The target is a bacterial protein with a gamma-glutamylcyclotransferase AIG2-like domain. Its binding site combines loops, helices and short stretches of strand, with both aromatic and polar patches.

Target sequence: MKVFVYGTLKPGEVNYSQCDRWVIEACPAIAMGQVYQLPFGYPAMVANGKGIVQGAVLSFADSAILQQLDEFEQHDPDVFQRYCPRLSPDAHHYQRRAIGVFNPEGISLGSVWTYLMTSTQVLQIGGVLVPSGNWRGIDIPPQMPSS

Starting sequence of the 94-residue minibinder: GRISDLEFYEAVKRQIAGLKPPVTAEKLEAIVAKAEELAARLPDREKVEQYIQQLRYQRVVLERHPDLADFAKKVLRNLAKSLERKVEDEEARQ

Predicted structure:
Amino acid sequence: MKVFVYGTLKPGEVNYSQCDRWVIEACPAIAMGQVYQLPFGYPAMVANGKGIVQGAVLSFADSAILQQLDEFEQHDPDVFQRYCPRLSPDAHHYQRRAIGVFNPEGISLGSVWTYLMTSTQVLQIGGVLVPSGNWRGIDIPPQMPSS
Amino acid sequence: GRISDLEFYEAVKRQIAGLKPPVTAEKLEAIVAKAEELAARLPDREKVEQYIQQLRYQRVVLERHPDLADFAKKVLRNLAKSLERKVEDEEARQ
């Protein structure tokens, strides 16, 4: 079972250690779409076909890890509703979807799981495009820009 | 004096775990200051910089938007869990 990661779960990022003990292989990978920095301090990918998101494919021997990853990605609907009141209280913050991914040379790695938002969600939350498609936690500024 | 990676992960994890409600920018500033002090004593501080940056980010979020304390609390809980896993990894190596 394979998962494409592009944010805090990437090797070398803050939350990789939550799943690294079950990872049998981690390979650099890309996917079609755009990645946005959310005001909360973590990113969201939109599978909109408008760019390239750089990340990794994590291979796991057992699909049971998906329950743990789903719990990791879960957000409190009441807090989310207060911040984004136009979104449905029943909407999950991320949706788990299967998408096509490629190695850095563009060779298909098949269809793998990933965690996405819609363009509408990102817009309503106030996400900021990461132009390179390569989100890194170290690139988060110490202060949020005023606006 | 220099410290080990284990000492860094354990100390920062304990700082986060010791947070009592309400979670505030002032409390996070103290944790950031402690984490920066410890990182300066590591041989390779770059490997831990992402943890400190996440703490700095959440401090700014709470300074400007105290109403987002529940989001910050979730991020910090996940960070503490990730640091605990690093402690376990380091203990297995040492």

The binder's helix 3 runs past the target's Val14, Pro39 to Gly41, and Ile138 to Met144. Helix 4 reaches from the target's Phe40, Phe80 and Tyr83 to its Ser17, Gln18 and Arg21. All structures and binding outcomes here are in silico predictions, not measurements. Each variant makes replacements in the best binder so far, the parent sequence, and is compared with it.

## Variant 1: positions 57 and 71

Changing tyrosine 57 to phenylalanine and phenylalanine 71 to tryptophan is expected to reduce affinity sharply. The parent's Tyr57 hydrogen bonds to the target backbone at Leu38 and Pro39, while its Phe71 sits among target aromatics. Losing the hydroxyl or enlarging the ring at 71 could be responsible, but the variant has no reliable placement to inspect.

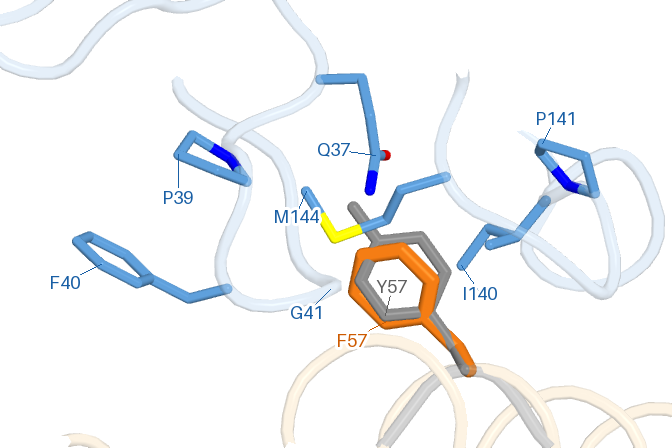
Tyrosine 57 to phenylalanine, overlaid on the parent's pose, with the old side chain gray, the new one orange, and target residues including Pro39 and Phe40 blue. Dashes in these pictures mark polar contacts in a single prediction; the text goes by what most predictions agree on, which may be fewer bonds.

## Variant 2: positions 68 and 75

Leucine 68 to isoleucine with valine 75 to isoleucine is expected to enhance affinity. In the binder's loop, Leu68 meets only target Tyr83, whereas Ile68 also reaches Pro39 and Phe40. On helix 4, Ile75 rests against target Phe40 and Tyr42, which valine only grazes. Better nonpolar burial around Phe40 plausibly helps, and binder Asp89 also gains a salt bridge to target Arg21. Both replacements enter the parent sequence.

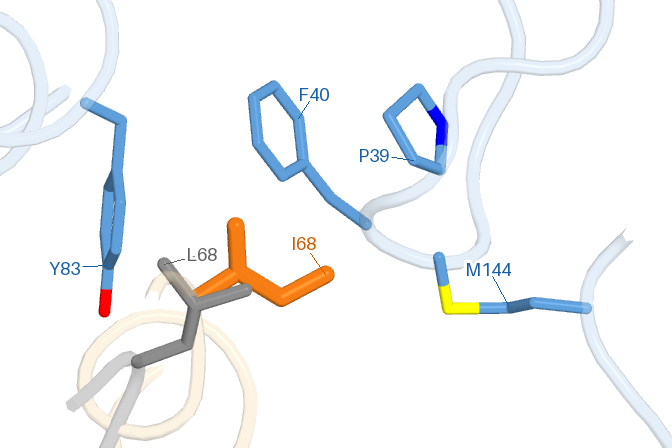
Leucine 68 to isoleucine beside target Pro39, Phe40, Tyr83 and Met144.

## Variant 3: positions 71, 79 and 81

Here phenylalanine 71 to tyrosine, leucine 79 to isoleucine and lysine 81 to threonine are expected to reduce affinity greatly. Binder Tyr71 hydrogen bonds to target Tyr42 but leaves Phe80 and Tyr83, perhaps because accommodating the hydroxyl shifts the ring. Ile79 loses leucine's contact with target Val14. Thr81 settles closer to target Gln18, apparently too little to compensate.

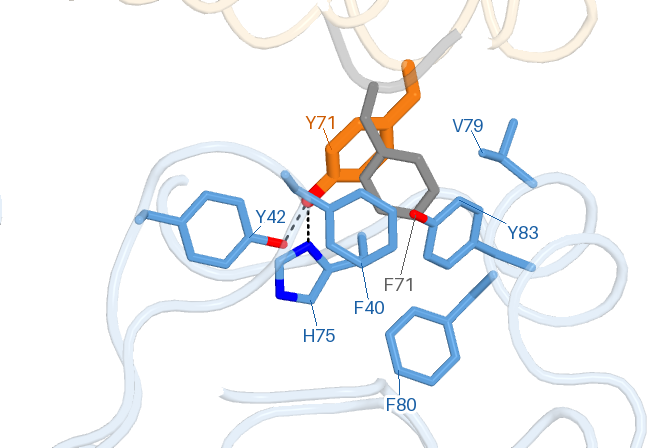
Phenylalanine 71 to tyrosine among target Phe40, Tyr42, His75, Phe80 and Tyr83.

## Variant 4: positions 70 and 74

With aspartate 70 to methionine and lysine 74 to arginine, affinity is expected to stay about level. Position 70 trades its salt bridge to target Arg82 and contact with Val79 for packing against Tyr83. At 74, a hydrogen bond to the target's Gln74 backbone gives way to one with His75. These exchanges may cancel, and the parent sequence stays.

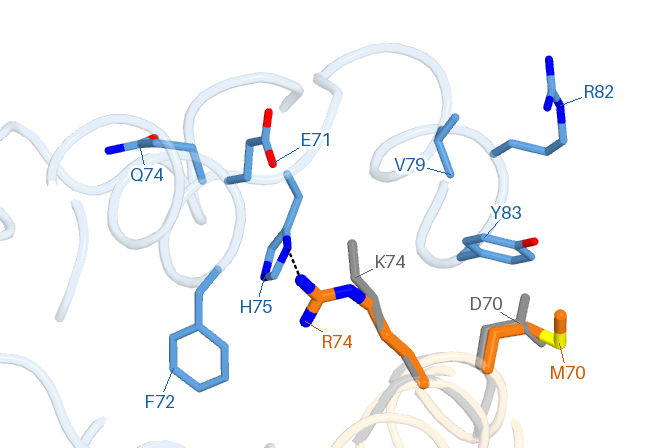
Lysine 74 to arginine and aspartate 70 to methionine near target Gln74, His75, Arg82 and Tyr83.

## Variant 5: positions 53, 75 and 85

Together, glutamine 53 to alanine, isoleucine 75 to threonine and arginine 85 to leucine are expected to enhance affinity. Binder Arg85 lies near target Arg21, another positive charge. Leu85 removes that pairing, keeps contact with target Ser17 and adds Gln18.

The other replacements shed contacts: Ala53 lacks glutamine's hydrogen bond to the target's Ile140 backbone, and Thr75 only brushes target Phe40 and Tyr42. Relief of repulsion is a reasonable explanation, as is alanine's preference for helices, but neither is tested alone. All three replacements are carried forward.

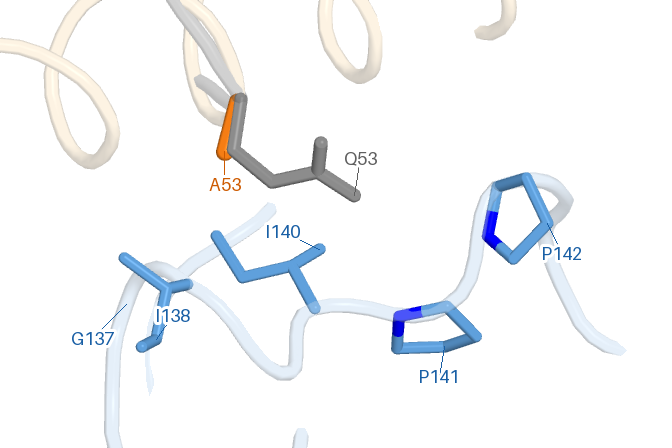
Glutamine 53 to alanine beside target Gly137, Ile138 and Ile140.

## Variant 6: positions 64, 68 and 74

This variant combines arginine 64 to lysine, isoleucine 68 to methionine and lysine 74 to isoleucine, and is expected to reduce affinity. Positions 64 and 74 give up hydrogen bonds to target Gln143 and Gln74, leaning instead on Met144 and Val79. Met68 gains target Tyr83 and Pro145, but binder Tyr57 loses target Phe40 and Met144. The losses seem to outweigh methionine's longer reach.

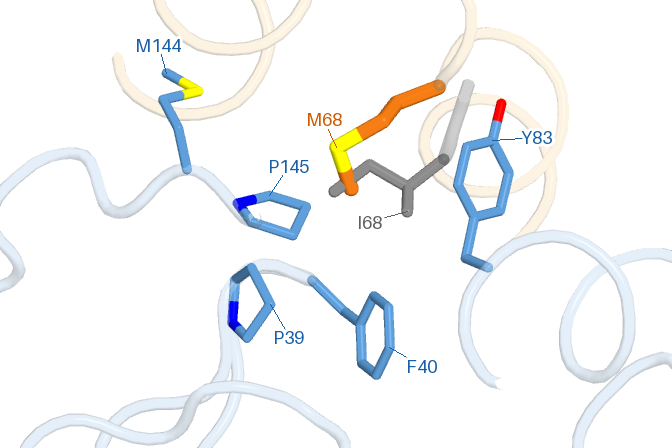
Isoleucine 68 to methionine with target Pro39, Phe40, Tyr83, Met144 and Pro145.

## Variant 7: positions 57 and 81

Tyrosine 57 to isoleucine plus lysine 81 to serine is expected to reduce affinity severely, and no dependable binding arrangement emerges. The parent's Lys81 hardly meets target Gln18, so suspicion falls on position 57. A short, branched isoleucine cannot supply tyrosine's hydrogen bond to target Pro39 and probably cannot span Phe40, Ile140 and Met144.

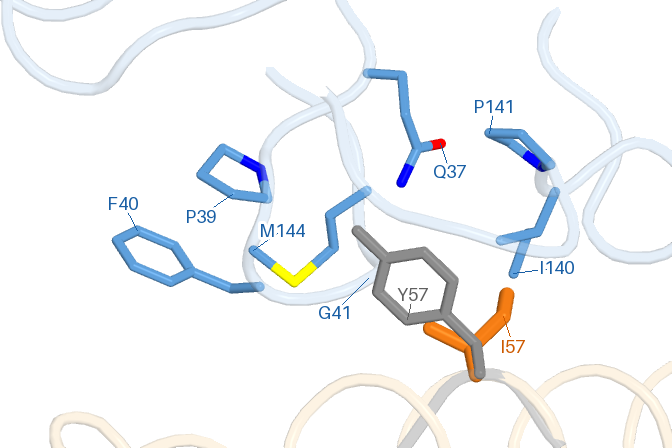
Tyrosine 57 to isoleucine, overlaid on the parent's pose, near target Pro39, Phe40, Ile140 and Met144.

## Variant 8: positions 65, 68 and 71

Changing histidine 65 to phenylalanine, isoleucine 68 to leucine and phenylalanine 71 to leucine is expected to reduce affinity by a wide margin. Position 65 touches target Met144 either way. Leu68 contacts target Tyr83 in place of Pro39, Phe40 and Met144, while Leu71 gains target Val79 but loses His75, Tyr83 and His93. Thinner coverage of this largely nonpolar patch is the likely cost.

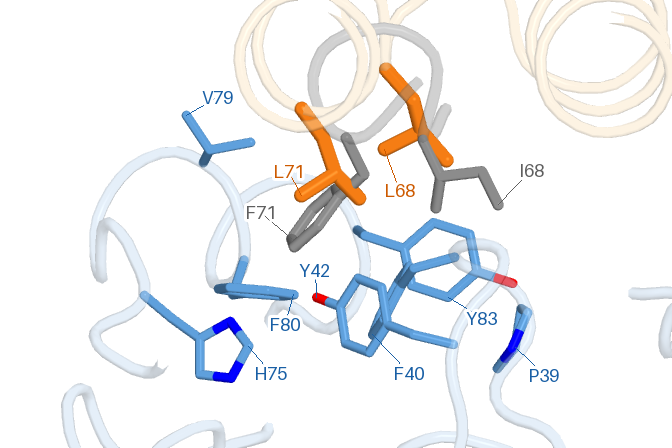
Phenylalanine 71 to leucine and isoleucine 68 to leucine against target Pro39, Phe40, Phe80 and Tyr83.

## Variant 9: positions 60 and 71

Valine 60 to alanine, paired with phenylalanine 71 to isoleucine, is expected to reduce affinity. Position 60 moves its contact from target Gln143 to Pro142. Ile71 meets target Phe40 and Val79 but misses His75, Phe80, Tyr83 and His93. Both side chains shrink, and either could leave the interface less well filled.

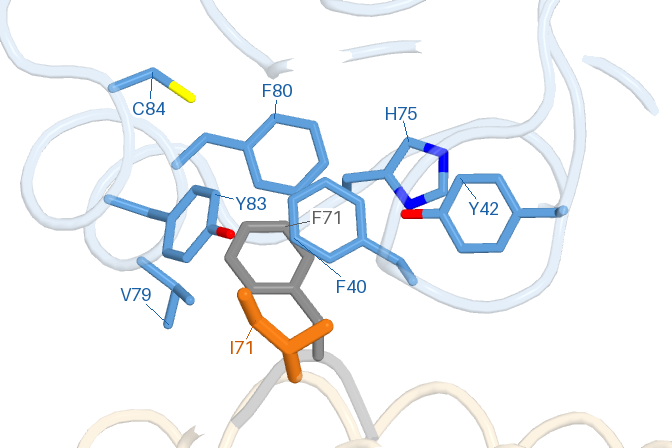
Phenylalanine 71 to isoleucine among target Phe40, Val79, Phe80 and Tyr83.

## Variant 10: positions 58, 71 and 89

The replacements glutamine 58 to aspartate, phenylalanine 71 to asparagine and aspartate 89 to glutamate are expected to reduce affinity strongly. The shorter Asp58 loses the hydrogen bond to the target's Phe40 backbone. Asn71 hydrogen bonds to target Tyr42 but keeps only Phe40 of the ring's former neighbors. Glu89 loses the salt bridge to target Arg21 while remaining near the like-charged Asp20. Each could contribute.

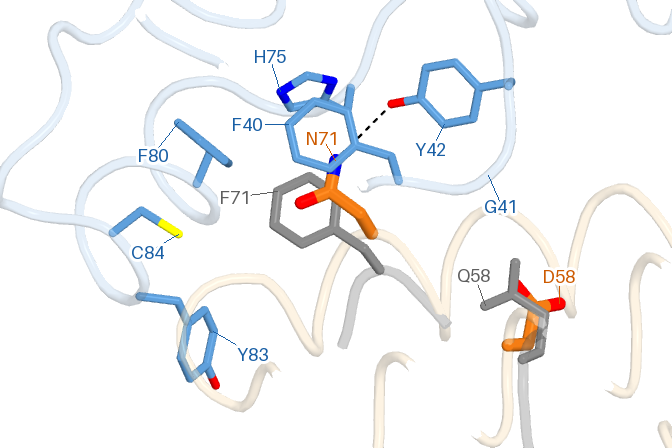
Phenylalanine 71 to asparagine and glutamine 58 to aspartate around target Phe40, Gly41 and Tyr42.

## Variant 11: positions 71 and 75

For phenylalanine 71 to methionine with threonine 75 to tryptophan, a large reduction in affinity is expected. Met71 retains target Phe40 and Phe80 and adds Val79, but loses His75, Tyr83 and His93. Trp75 lies against target Tyr42. That added bulk apparently cannot make up for the missing ring at 71, and may itself be hard to fit.

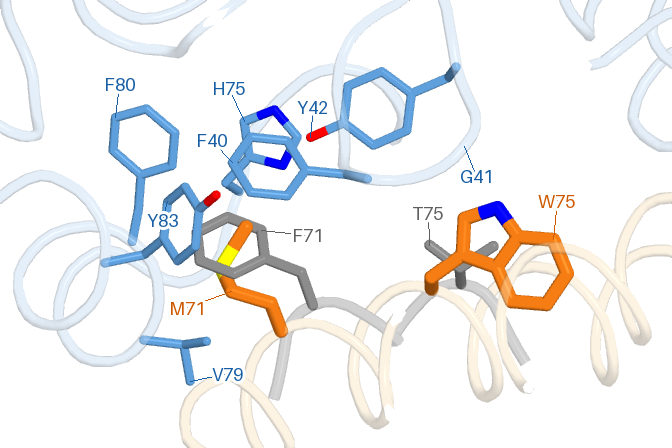
Phenylalanine 71 to methionine and threonine 75 to tryptophan near target Phe40, Tyr42 and Phe80.

## Variant 12: positions 81 and 85

Switching lysine 81 to leucine and leucine 85 to lysine is expected to reduce affinity. Position 81 remains at the fringe of target Gln18. Lys85 keeps target Ser17, loses Gln18 and returns a positive charge to the vicinity of Arg21, supporting the repulsion inferred in variant 5.

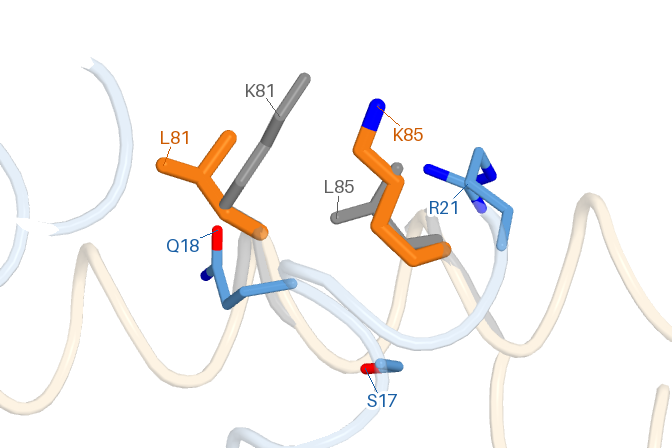
Leucine 85 to lysine and lysine 81 to leucine beside target Ser17, Gln18 and Arg21.

## Variant 13: positions 57, 70 and 74

Tyrosine 57 to glutamine, aspartate 70 to glutamate and lysine 74 to glutamine are expected to reduce affinity steeply, leaving the binder's placement uncertain. In the parent, Asp70 only skims target Arg82, and Lys74 engages target Gln74 and His75. Glutamine at 57 can hydrogen bond but lacks tyrosine's broad flat face, a plausible cause alongside the change at 74.

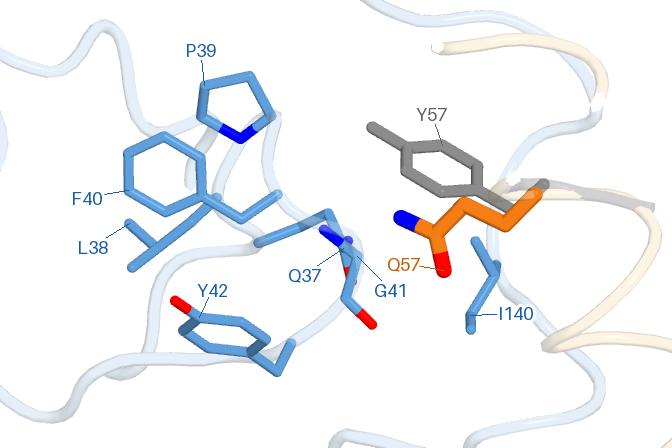
Tyrosine 57 to glutamine, overlaid on the parent's pose, near target Leu38, Pro39, Phe40 and Ile140.

## Variant 14: positions 70 and 82

Combining aspartate 70 to tryptophan with serine 82 to threonine is expected to reduce affinity drastically. The parent's Ser82 hydrogen bonds with target Val14, Asn15 and Gln18, and through its own backbone with Ser17. Threonine's extra methyl might crowd this network, or tryptophan might be too large at 70. Without a trustworthy structure, the cause stays open.

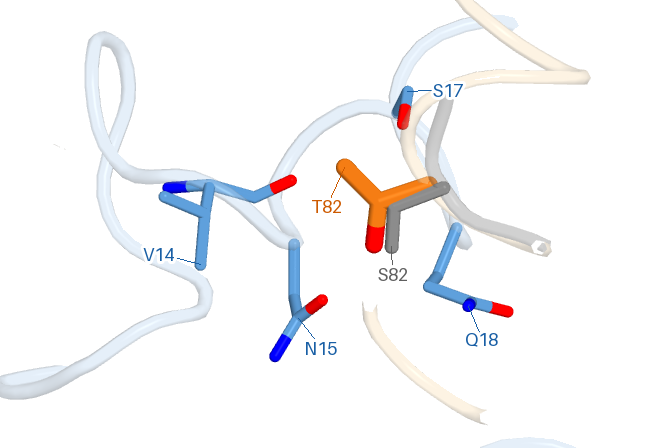
Serine 82 to threonine, overlaid on the parent's pose, with target Val14, Asn15, Ser17 and Gln18.

## Variant 15: positions 50, 71 and 78

Glutamine 50 to glycine, phenylalanine 71 to isoleucine and asparagine 78 to glutamine are expected to leave affinity essentially unchanged. Gly50 loses the hydrogen bond to target Gly12, and Ile71 again meets only target Phe40 and Val79. The longer Gln78 adds a hydrogen bond to the target's Phe72 backbone, which may compensate, though the contacts do not fully explain the tie. The parent sequence is retained.

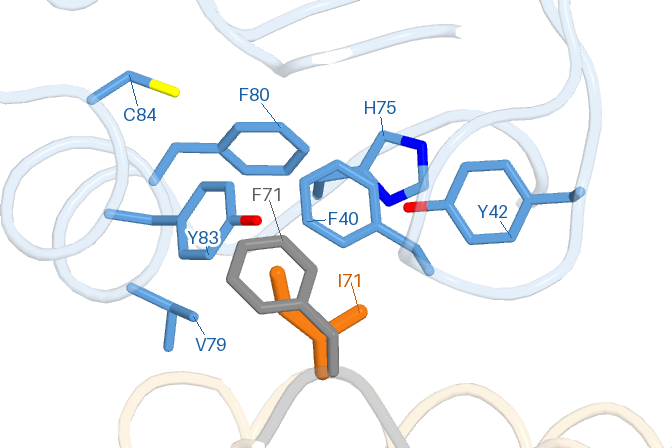
Phenylalanine 71 to isoleucine beside target Phe40, His75, Val79 and Phe80.

## Variant 16: positions 68, 71 and 81

With isoleucine 68 to methionine, phenylalanine 71 to asparagine and lysine 81 to leucine, affinity is expected to be greatly reduced. Met68 and Asn71 each retain only target Phe40, and binder Tyr57 loses target Met144. Leu81 now rests on target Gln18, but that probably cannot offset a small polar residue facing the aromatic patch.

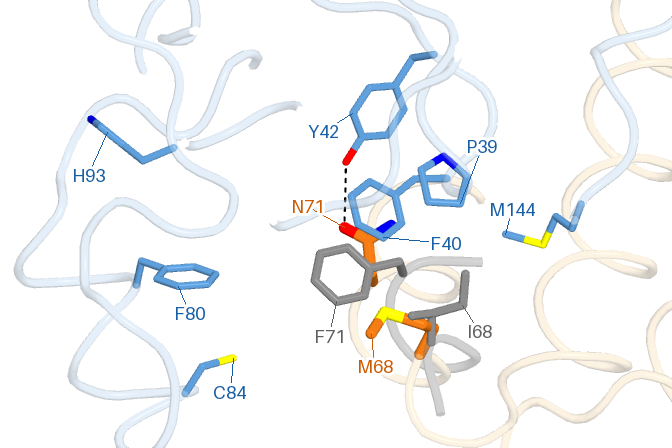
Phenylalanine 71 to asparagine and isoleucine 68 to methionine near target Pro39, Phe40, Phe80 and Met144.

## The resulting design and the target's preferences

The best design is variant 5, which is expected to have much higher affinity than the start. Its net replacements are glutamine 53 to alanine, leucine 68 to isoleucine, valine 75 to threonine and arginine 85 to leucine.

Final sequence: GRISDLEFYEAVKRQIAGLKPPVTAEKLEAIVAKAEELAARLPDREKVEQYIAQLRYQRVVLERHPDIADFAKKTLRNLAKSLELKVEDEEARQ

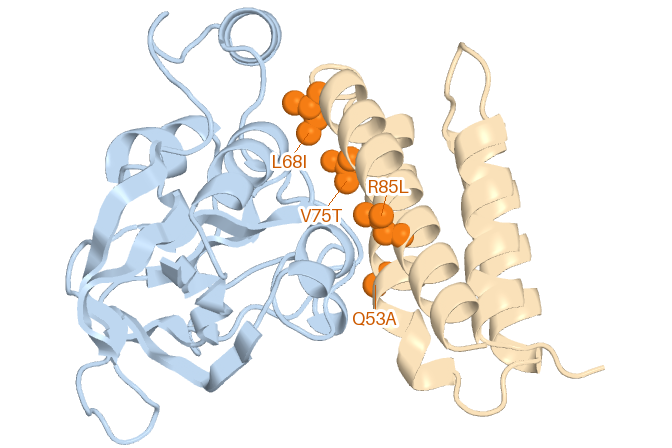
The final complex, with the target pale blue, the binder pale orange and side chains that differ from the start as orange spheres.

The predictions favor a binder that surrounds the target's Pro39 and Phe40, using tyrosine at 57 for packing and a backbone hydrogen bond, glutamine at 58 to reach that same stretch of backbone, and isoleucine at 68. At 71 they favor phenylalanine against the target's aromatic patch. Isoleucine there breaks even in one combination, while every other variant altering 71, and every one altering 57, lowers predicted affinity.

Farther along helix 4, the favored design has a small hydrogen-bonding serine at 82, a neutral leucine at 85, and acidic Glu88 and Asp89 paired with target Arg21. It also keeps hydrogen bond donors at 64 and 74. The predictions argue against positive charge at 85, polar side chains at 71, and giving up Tyr57 or, less certainly, Ser82. Because replacements always come in groups, each of these preferences remains an inference.